# Refining a minibinder against a four-helix bundle protein

The target, a four-helix bundle protein from Agathobaculum: MSQNSILLEKSLHFSVRIVKLHRLLHRHEDDLSAELLKHAAAIGSAVSCADCALSRRDLAESLNEALRETAQTEYWLRLLTLTDDVDVRTGASLLSDCTELRRLLTAAASAAN

The starting minibinder, 63 residues long: MTPEEFAERFAEAVRRREEEGASPAQTFIDLALLFARAFEASGDSSEPVWSVLRRMLDELFDE

Here is the predicted structure of the unmutated complex.
């Protein structure tokens, strides 16, 4: 089994939480939760590509993509919380996780760029 | 921390991750996060340590 970076492990954990939330919201026909899932999963997908980069340029490109996806994910979490589709405690907890990923990705991308 | 202390910790971390089978990219990411965490509590970043980090990280990709 290949080693995962700390960043990939945290991204996967966050993605699992979002998948579970999406399953709940999808059952209630909430179309906006699909946008949240798309962007949240893209964070981990981009980090997975970063873990396999063969050059600093490719690494930076993948990390920058992951960083952009954290900003998108934060937007959709805030929207779904403001529309009361996600309760405020759950929304705050997930937003906290996403903000941590954005902070870590900012540090890694800054070093790579 | 001094640039010498950072370089020593960096070299040890690289060796340990190579023993675990990590790729240069995985090592880069984990060490960049280690650097960020080490200076987070101080609220500072030291410009000399930053330049050492960038140079050592370039060496992981032979760039």
């Amino acid at each position: 089994m290949s080693q995962n970076s700390i960043l990939l492990e945290k991204s996967l954990h966050f993605s699992v939480r979002i998948v579970k939330l999406h399953r709940l919201l999808h059952r209630h026909e909430d179309d906006l939760s699909a946008e949240l899932l798309k962007h949240a999963a893209a964070i981990g997908s981009a980090v997975s590509c970063a873990d396999c980069a063969l050059s600093r340029r490719d690494l930076a490109e993948s990390l920058n993509e992951a960083l952009r996806e954290t900003a998108q994910t934060e937007y959709w979490l805030r929207l779904l919380t403001l529309t009361d589709d996600v309760d405020v405690r759950t929304g705050a907890s997930l937003l906290s996780d996403c903000t941590e990923l954005r902070r870590l990705l900012t540090a890694a991308a800054s070093a790579a760029n | 921390m001094t640039p010498e202390e950072f370089a020593e910790r960096f070299a040890e971390a690289v060796r340990r991750r190579e023993e675990e089978g990590a790729s240069p990219a995985q090592t880069f990411i984990d060490l960049a996060l280690l650097f960020a965490r080490a200076f987070e509590a101080s609220g500072d970043s030291s410009e000399p340590v930053w330049s050492v980090l960038r140079r050592m990280l370039d060496e992981l990709f032979d760039e």

In the starting model, the binder's second helix lay across target Ile6, Leu7, Ala50, Asp51, Leu59, Leu104 and Ala111. Its third helix reached the target stretch from Leu54 to Leu59, while a binder loop approached target Arg103.

All structures here were computed, and every change in binding reflects a prediction model's assessment of the interface rather than a measurement. Each candidate was built on, and compared with, the best design up to that point, called the template.

## Candidate 1: I29L/W50M

The I29L/W50M variant, set against the starting design, was predicted to be a stronger binder. In the binder's second helix, Ile29 had touched target Leu7, Ala50 and Leu59, whereas Leu29 rested on Ala50 and Asp51. In the third helix, the slimmer Met50 kept tryptophan's contact with target Ala111 and added Ser110. Binder Gln26 also gained a hydrogen bond to target Asp51. Neither substitution was tested alone, and both entered the template.

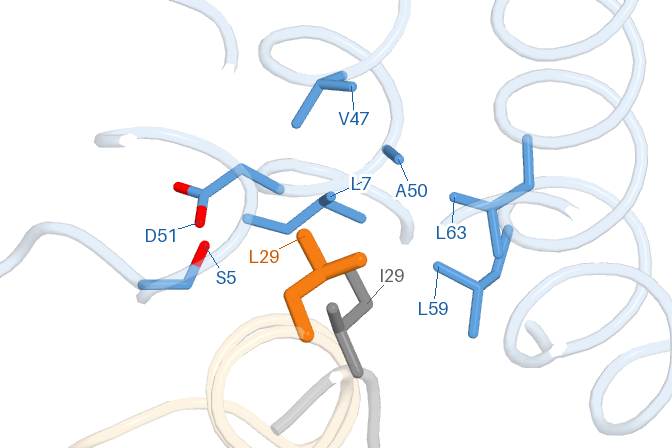
I29L near target Leu7, Ala50, Asp51 and Leu59, with the old side chain gray, the new one orange and target residues blue. Only one of the repeated predictions is pictured each time, with dashes for its possible hydrogen bonds; only those that persist from model to model count as bonds in the text.

## Candidate 2: D30N

The binder with D30N was predicted to underperform the template. Asp30, in the second helix, had packed against target Ser5 and Ile6 and hydrogen-bonded to the Ile6 backbone. Asparagine kept that bond and the Ser5 contact but no longer packed against Ile6. As the two side chains are similar in shape, the lost negative charge may have mattered.

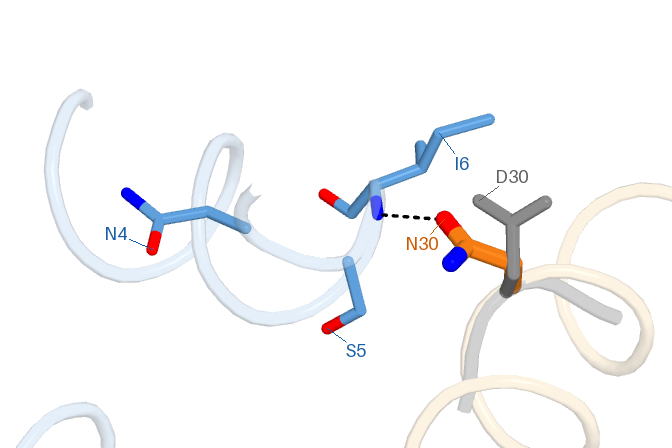
D30N beside target Asn4, Ser5 and Ile6.

## Candidate 3: L33Q/E40W/R54E

Grafting L33Q/E40W/R54E onto the template loosened its predicted grip. Binder Gln33 reached target Lys10 and the Leu7 backbone, but put a polar group between nonpolar Ile6 and Leu104. Trp40 traded the binder loop's salt bridge to target Arg103 for packing. Glu54 removed a positive charge near target Arg56, yet lost hydrogen bonds to Arg56 and Ser110. Any of these could have been responsible.

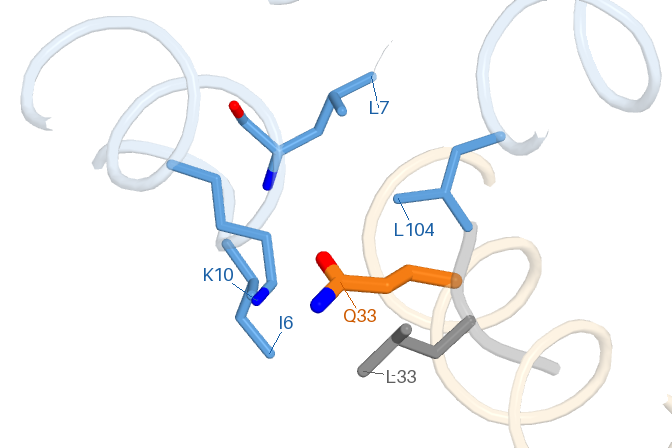
L33Q among target Ile6, Leu7, Lys10 and Leu104.

## Candidate 4: L29Q

Adding L29Q was expected to make binding weaker. Binder Gln29 touched target Leu7 and Ala50 and hydrogen-bonded to Asp51, but binder Gln26 lost its own bond to Asp51. One hydrogen bond had merely replaced another, probably at the cost of burying an amide where a hydrocarbon fitted better.

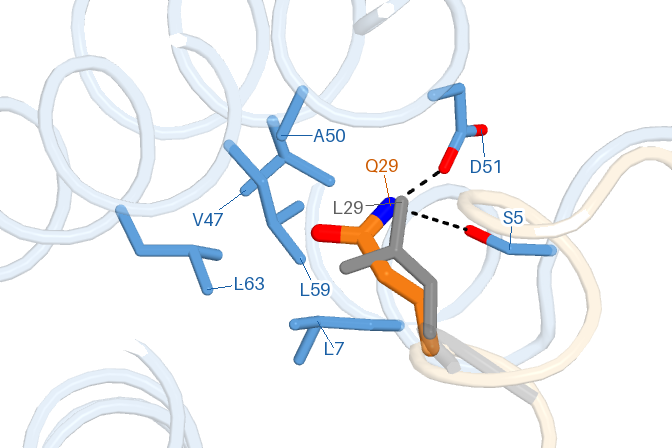
L29Q near target Leu7, Ala50 and Asp51.

## Candidate 5: E20D/A32S/F39Y

The E20D/A32S/F39Y variant was modelled as a weaker binder than the template. Position 20, in the binder's first helix, lost a marginal contact with target Met1. Ser32 brought a hydroxyl to the fringe of target Ile6, Leu7 and Leu104. In the binder loop, Tyr39 kept target Ala107 but lost Ser110. Added polarity beside nonpolar surfaces was one plausible cost.

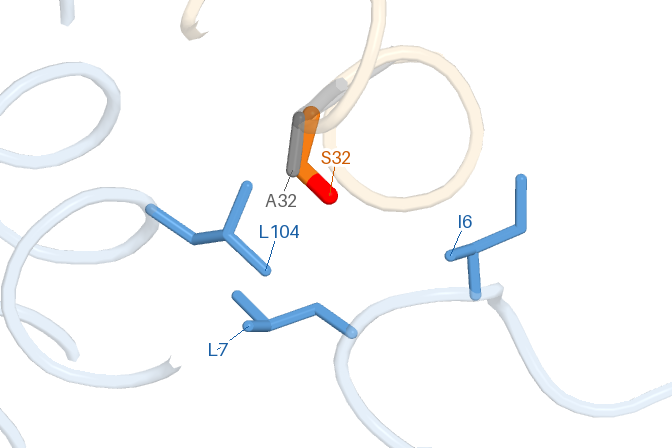
A32S near target Ile6, Leu7 and Leu104.

## Candidate 6: Q26R/F61E

The binder with Q26R/F61E fell far short of the template in the prediction. Gln26 had bonded to target Asp51, and Phe61, in the third helix, had covered target Leu54, Ser55, Arg56 and Leu59. Both new residues might seem to offer salt bridges, but the model could not place this candidate reliably. Replacing a ring with a carboxylate beside two leucines may have contributed.

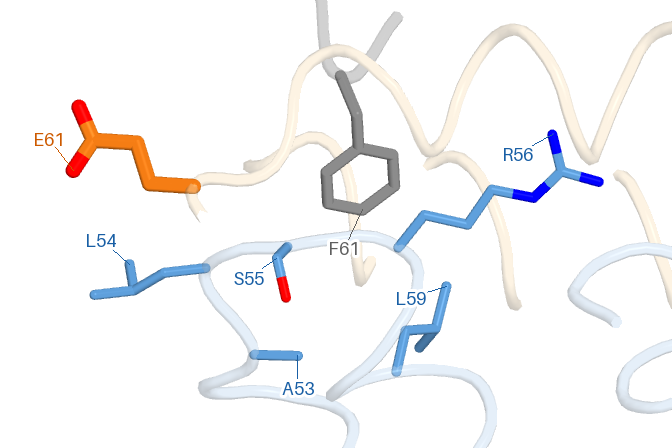
F61E, laid onto the earlier design's pose, beside target Leu54, Ser55, Arg56 and Leu59.

## Candidate 7: L33Q/F61W

Grafting on L33Q/F61W weakened the template's computed hold. Binder Gln33 kept target Ile6 but lost Leu104. Trp61 hydrogen-bonded to the backbone of target Leu54 and still touched Ser55 and Leu59, but stopped packing against Leu54 and Arg56. The new bond apparently did not repay the packing lost at the two positions.

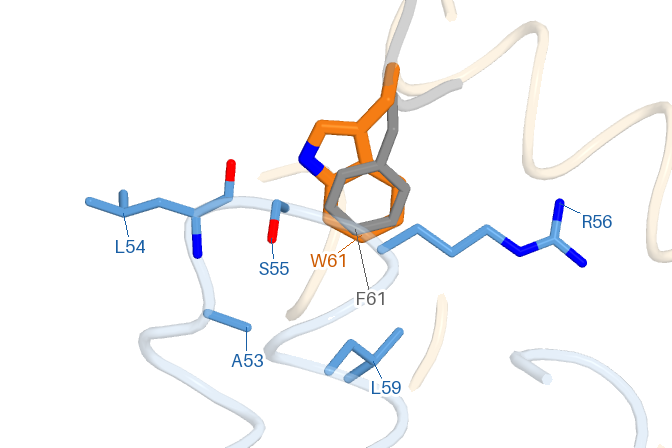
F61W beside target Leu54, Ser55, Arg56 and Leu59.

## Candidate 8: F39L/L57F

With F39L/L57F, binding was expected to be weaker. The smaller Leu39 in the binder loop retained target Ala107 but not Ser110. In the third helix, Leu57 had rested on target Arg56 and Ala112, while Phe57 found no lasting contact. Both substitutions stayed hydrophobic, which suggested that shape mattered too.

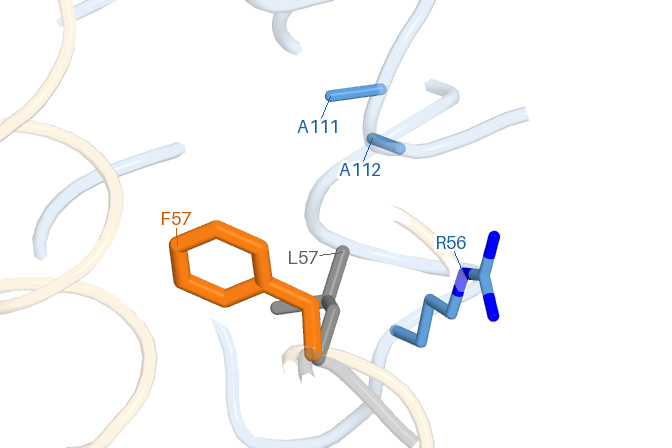
L57F near target Arg56, Ala111 and Ala112.

## Candidate 9: Q26R/L29A

The Q26R/L29A variant was predicted to be a far weaker binder, and no dependable complex emerged. Binder Gln26 and Leu29 had both contacted target Asp51, with Leu29 also covering Ala50. Alanine probably left a gap there, although arginine, shared with candidate 6, was equally suspect.

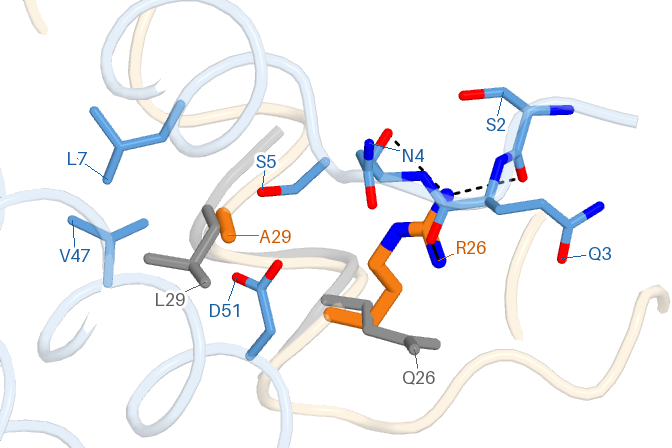
L29A and Q26R near target Gln3, Ser5, Leu7 and Asp51.

## Candidate 10: Q26L/F28W

The binder with Q26L/F28W was computed to underperform the template. Leu26 touched target Ser5 and Asp51 but could not hydrogen-bond through its side chain. Phe28, in the second helix, had nestled among target Leu59, Leu63, Ala108, Ala111 and Ala112, of which Trp28 kept only Leu59 and Ala111. Binder Leu29 and Phe61 also lost packing, as though the larger ring had unseated its neighbours.

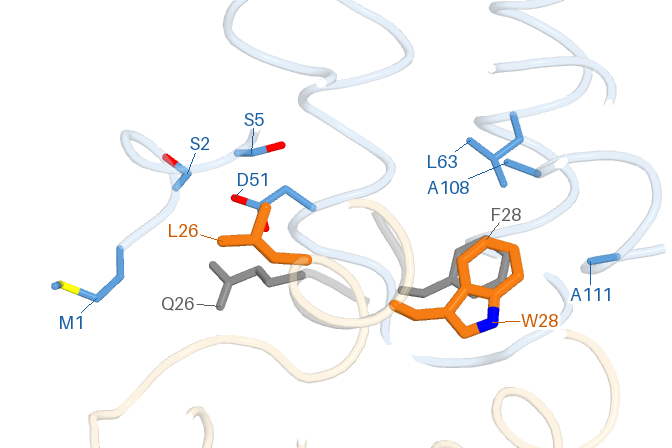
F28W and Q26L with target Ser5, Asp51, Leu63, Ala108 and Ala111.

## Candidate 11: R54N

Grafting R54N onto the template improved its predicted grip. Arg54, in the third helix, had hydrogen-bonded to target Arg56 and Ser110, but held its positive charge close to that of Arg56. Neutral asparagine bonded to Arg56 without the repulsion, a likely source of the gain. Binder Leu29, Phe35 and Phe39 picked up target Leu59, Ala107 and Ala111 respectively, while binder Met50 lost its contacts. R54N joined the template.

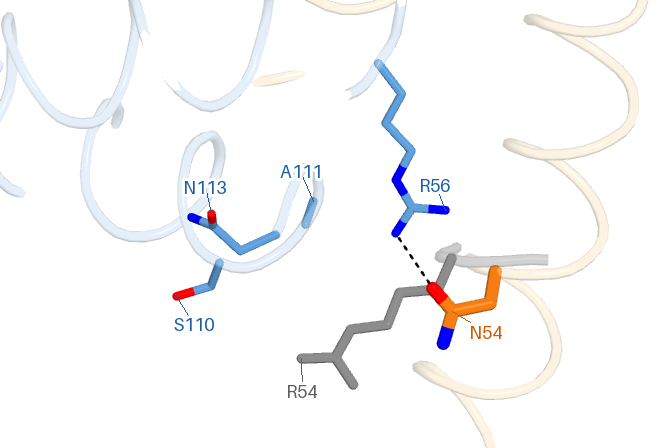
R54N near target Arg56, Ser110 and Ala111.

## Candidate 12: E20Q/A25G/L57A

Adding E20Q/A25G/L57A was expected to make binding much weaker. Binder Glu20 had only grazed the target's N-terminus, whereas Ala25 had rested on target Ala53 and Leu57 on target Arg56. Trimming those two side chains removed nonpolar surface, but with no trustworthy placement of the binder, the cause stayed unresolved.

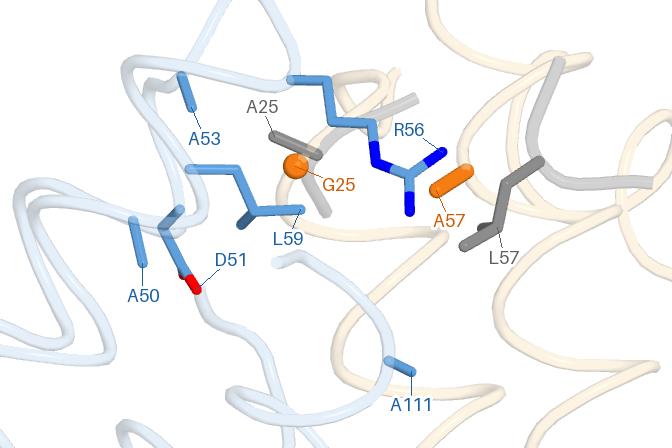
A25G and L57A near target Asp51, Ala53, Arg56 and Ala111.

## Candidate 13: A25G

The A25G variant, set against the template, was a far weaker binder in the prediction. Near the start of the second helix, glycine exchanged packing on target Ala53 for a backbone-to-backbone hydrogen bond, and binder Ser23 bonded to the target's Asp51 backbone. Meanwhile, binder Gln26 lost its bond to Asp51, and Leu29 left target Leu59 and Leu63. Whether these shifts caused so large a drop was unclear.

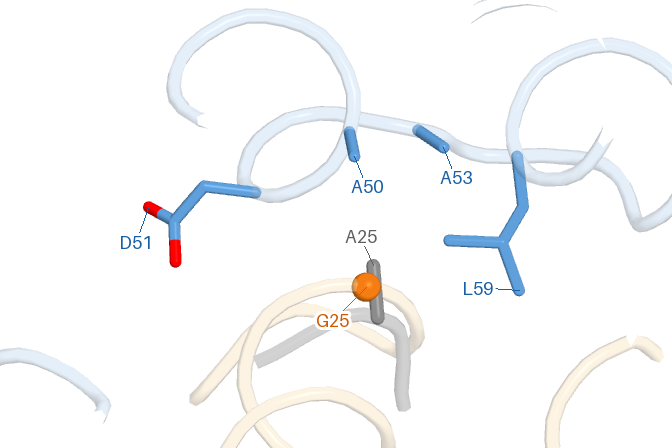
A25G beside target Ala50, Asp51, Ala53 and Leu59.

## Candidate 14: E40D/L57A

The binder with E40D/L57A was predicted to trail the template. The shorter Asp40 lost the loop's salt bridge to target Arg103, although Ala57 still touched target Arg56. Elsewhere, binder Phe28 lost target Leu63, Phe35 lost Ala107, and Gln26 switched its hydrogen bond from Asp51 to the Gln3 backbone. The cost could not be assigned to either substitution.

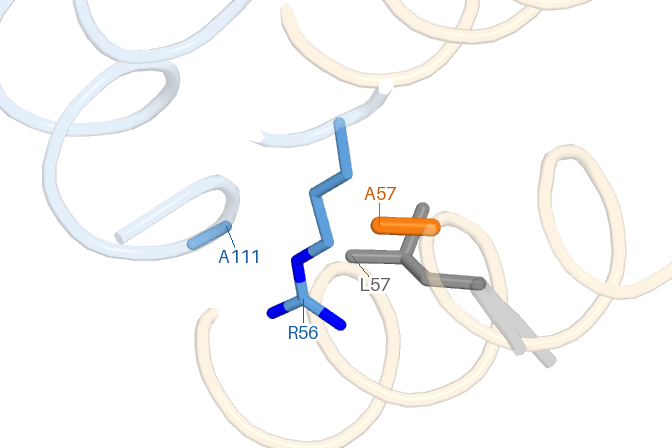
L57A near target Arg56 and Ala111.

## Candidate 15: Q26K/D30P/F39H

Grafting on Q26K/D30P/F39H greatly loosened the modelled grip, leaving the binder's position uncertain. Lysine displaced the glutamine that had bonded to target Asp51. Proline removed the aspartate bonded to target Ile6 and may have distorted the second helix. Histidine offered a more polar ring to target Ala107 and Ala111.

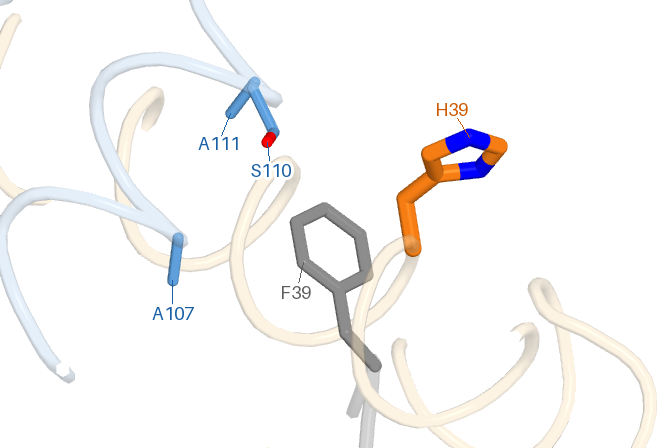
F39H, laid onto the earlier design's pose, beside target Ala107, Ser110 and Ala111.

## Candidate 16: A25G/E40D/D44Q

Adding A25G/E40D/D44Q was expected to make binding tighter. Binder Gly25 again bonded to the target's Ala53 backbone, and Ser23 and Gln26 both bonded to that of Asp51. Binder Leu33 gained target Ile6, though Leu29 again left Leu59 and Leu63. Asp40 gave up the salt bridge to target Arg103, and loop position 44 had no lasting contact before or after.

The contacts did not readily explain the gain, since A25G alone had fared much worse with similar shifts. D44Q was new here but never isolated. All three substitutions entered the template.

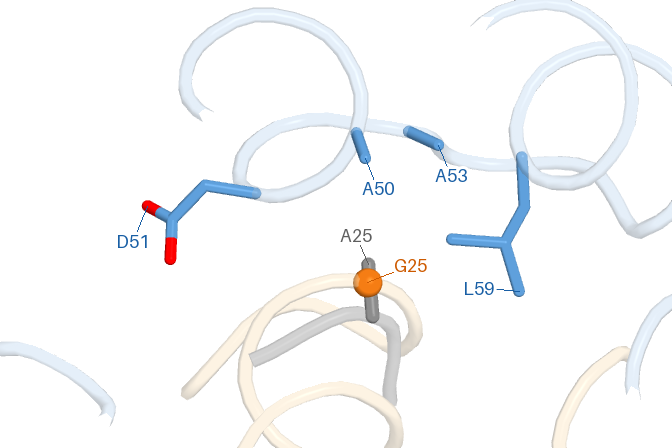
A25G with target Ala50, Asp51, Ala53 and Leu59.

## Candidate 17: E20Q/L33V

The E20Q/L33V variant was computed to be a far weaker binder and could not be positioned with confidence. Binder Glu20 had only brushed target Gln3, while Leu33 had packed against target Ile6. Valine is shorter and less suited to helices, a plausible cost, but E20Q had also been present in the poorly placed candidate 12.

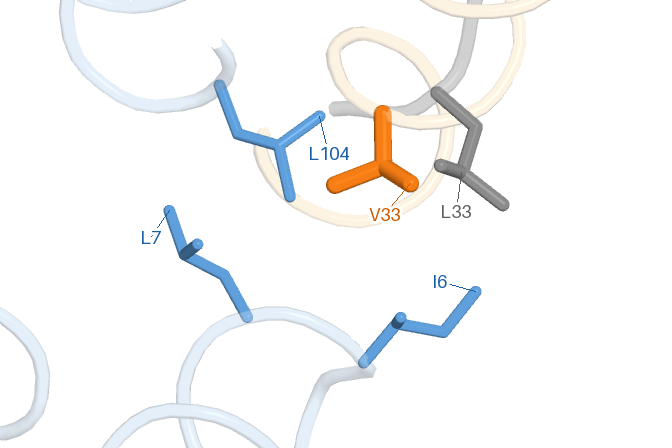
L33V near target Ile6, Leu7 and Leu104.

## Candidate 18: D30N

The binder with D30N was predicted to fall far below the template. Asp30 now made only glancing contact with target Ser5, whereas Asn30 packed against it and bonded to the Ile6 backbone. The added contacts did not explain the drop. As in candidate 2, the charge may have mattered.

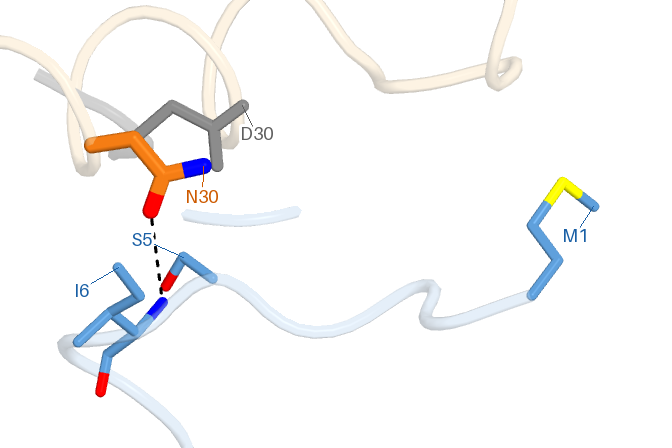
D30N near target Met1, Ser5 and Ile6.

## What the predictions favored

Candidate 16 was the best design overall, carrying A25G/I29L/E40D/D44Q/W50M/R54N. Its interface was modelled with confidence, and its predicted binding was far better than that of the starting design.

Its sequence: MTPEEFAERFAEAVRRREEEGASPGQTFLDLALLFARAFDASGQSSEPVMSVLNRMLDELFDE

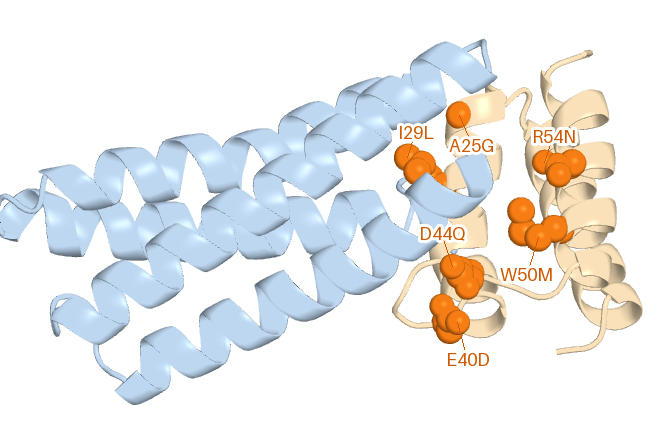
The whole final complex, with the target pale blue, the binder pale orange and side chains that differ from the start as orange spheres.

The predictions favored a closely fitted nonpolar face on the binder. Phe28 sat among target Leu59, Leu63, Ala108, Ala111 and Ala112, with Leu29 on Ala50 and Asp51, and Leu33 on Ile6. Binder Phe35 and Phe39 covered the target helix around Ala107 to Ala111, while Leu57 met Arg56 and Phe61 spanned Leu54 to Leu59. Glutamine at 29 fared worse, as did candidates that resized or added polarity at 28, 33, 39, 57 or 61, though those always carried other substitutions.

Around that face, the predictions favored neutral asparagine over arginine at binder position 54, opposite target Arg56, and aspartate over asparagine at 30. Glutamine was best kept at 26, beside target Asp51, since every candidate with arginine or lysine there fared far worse. Gly25 bonded backbone to backbone with target Ala53 but was favored only together with Asp40 and Gln44, a combination in which the salt bridge to target Arg103 was dispensable. The models argued against introducing that glycine alone, and against trading well-fitted nonpolar packing for an extra hydrogen bond.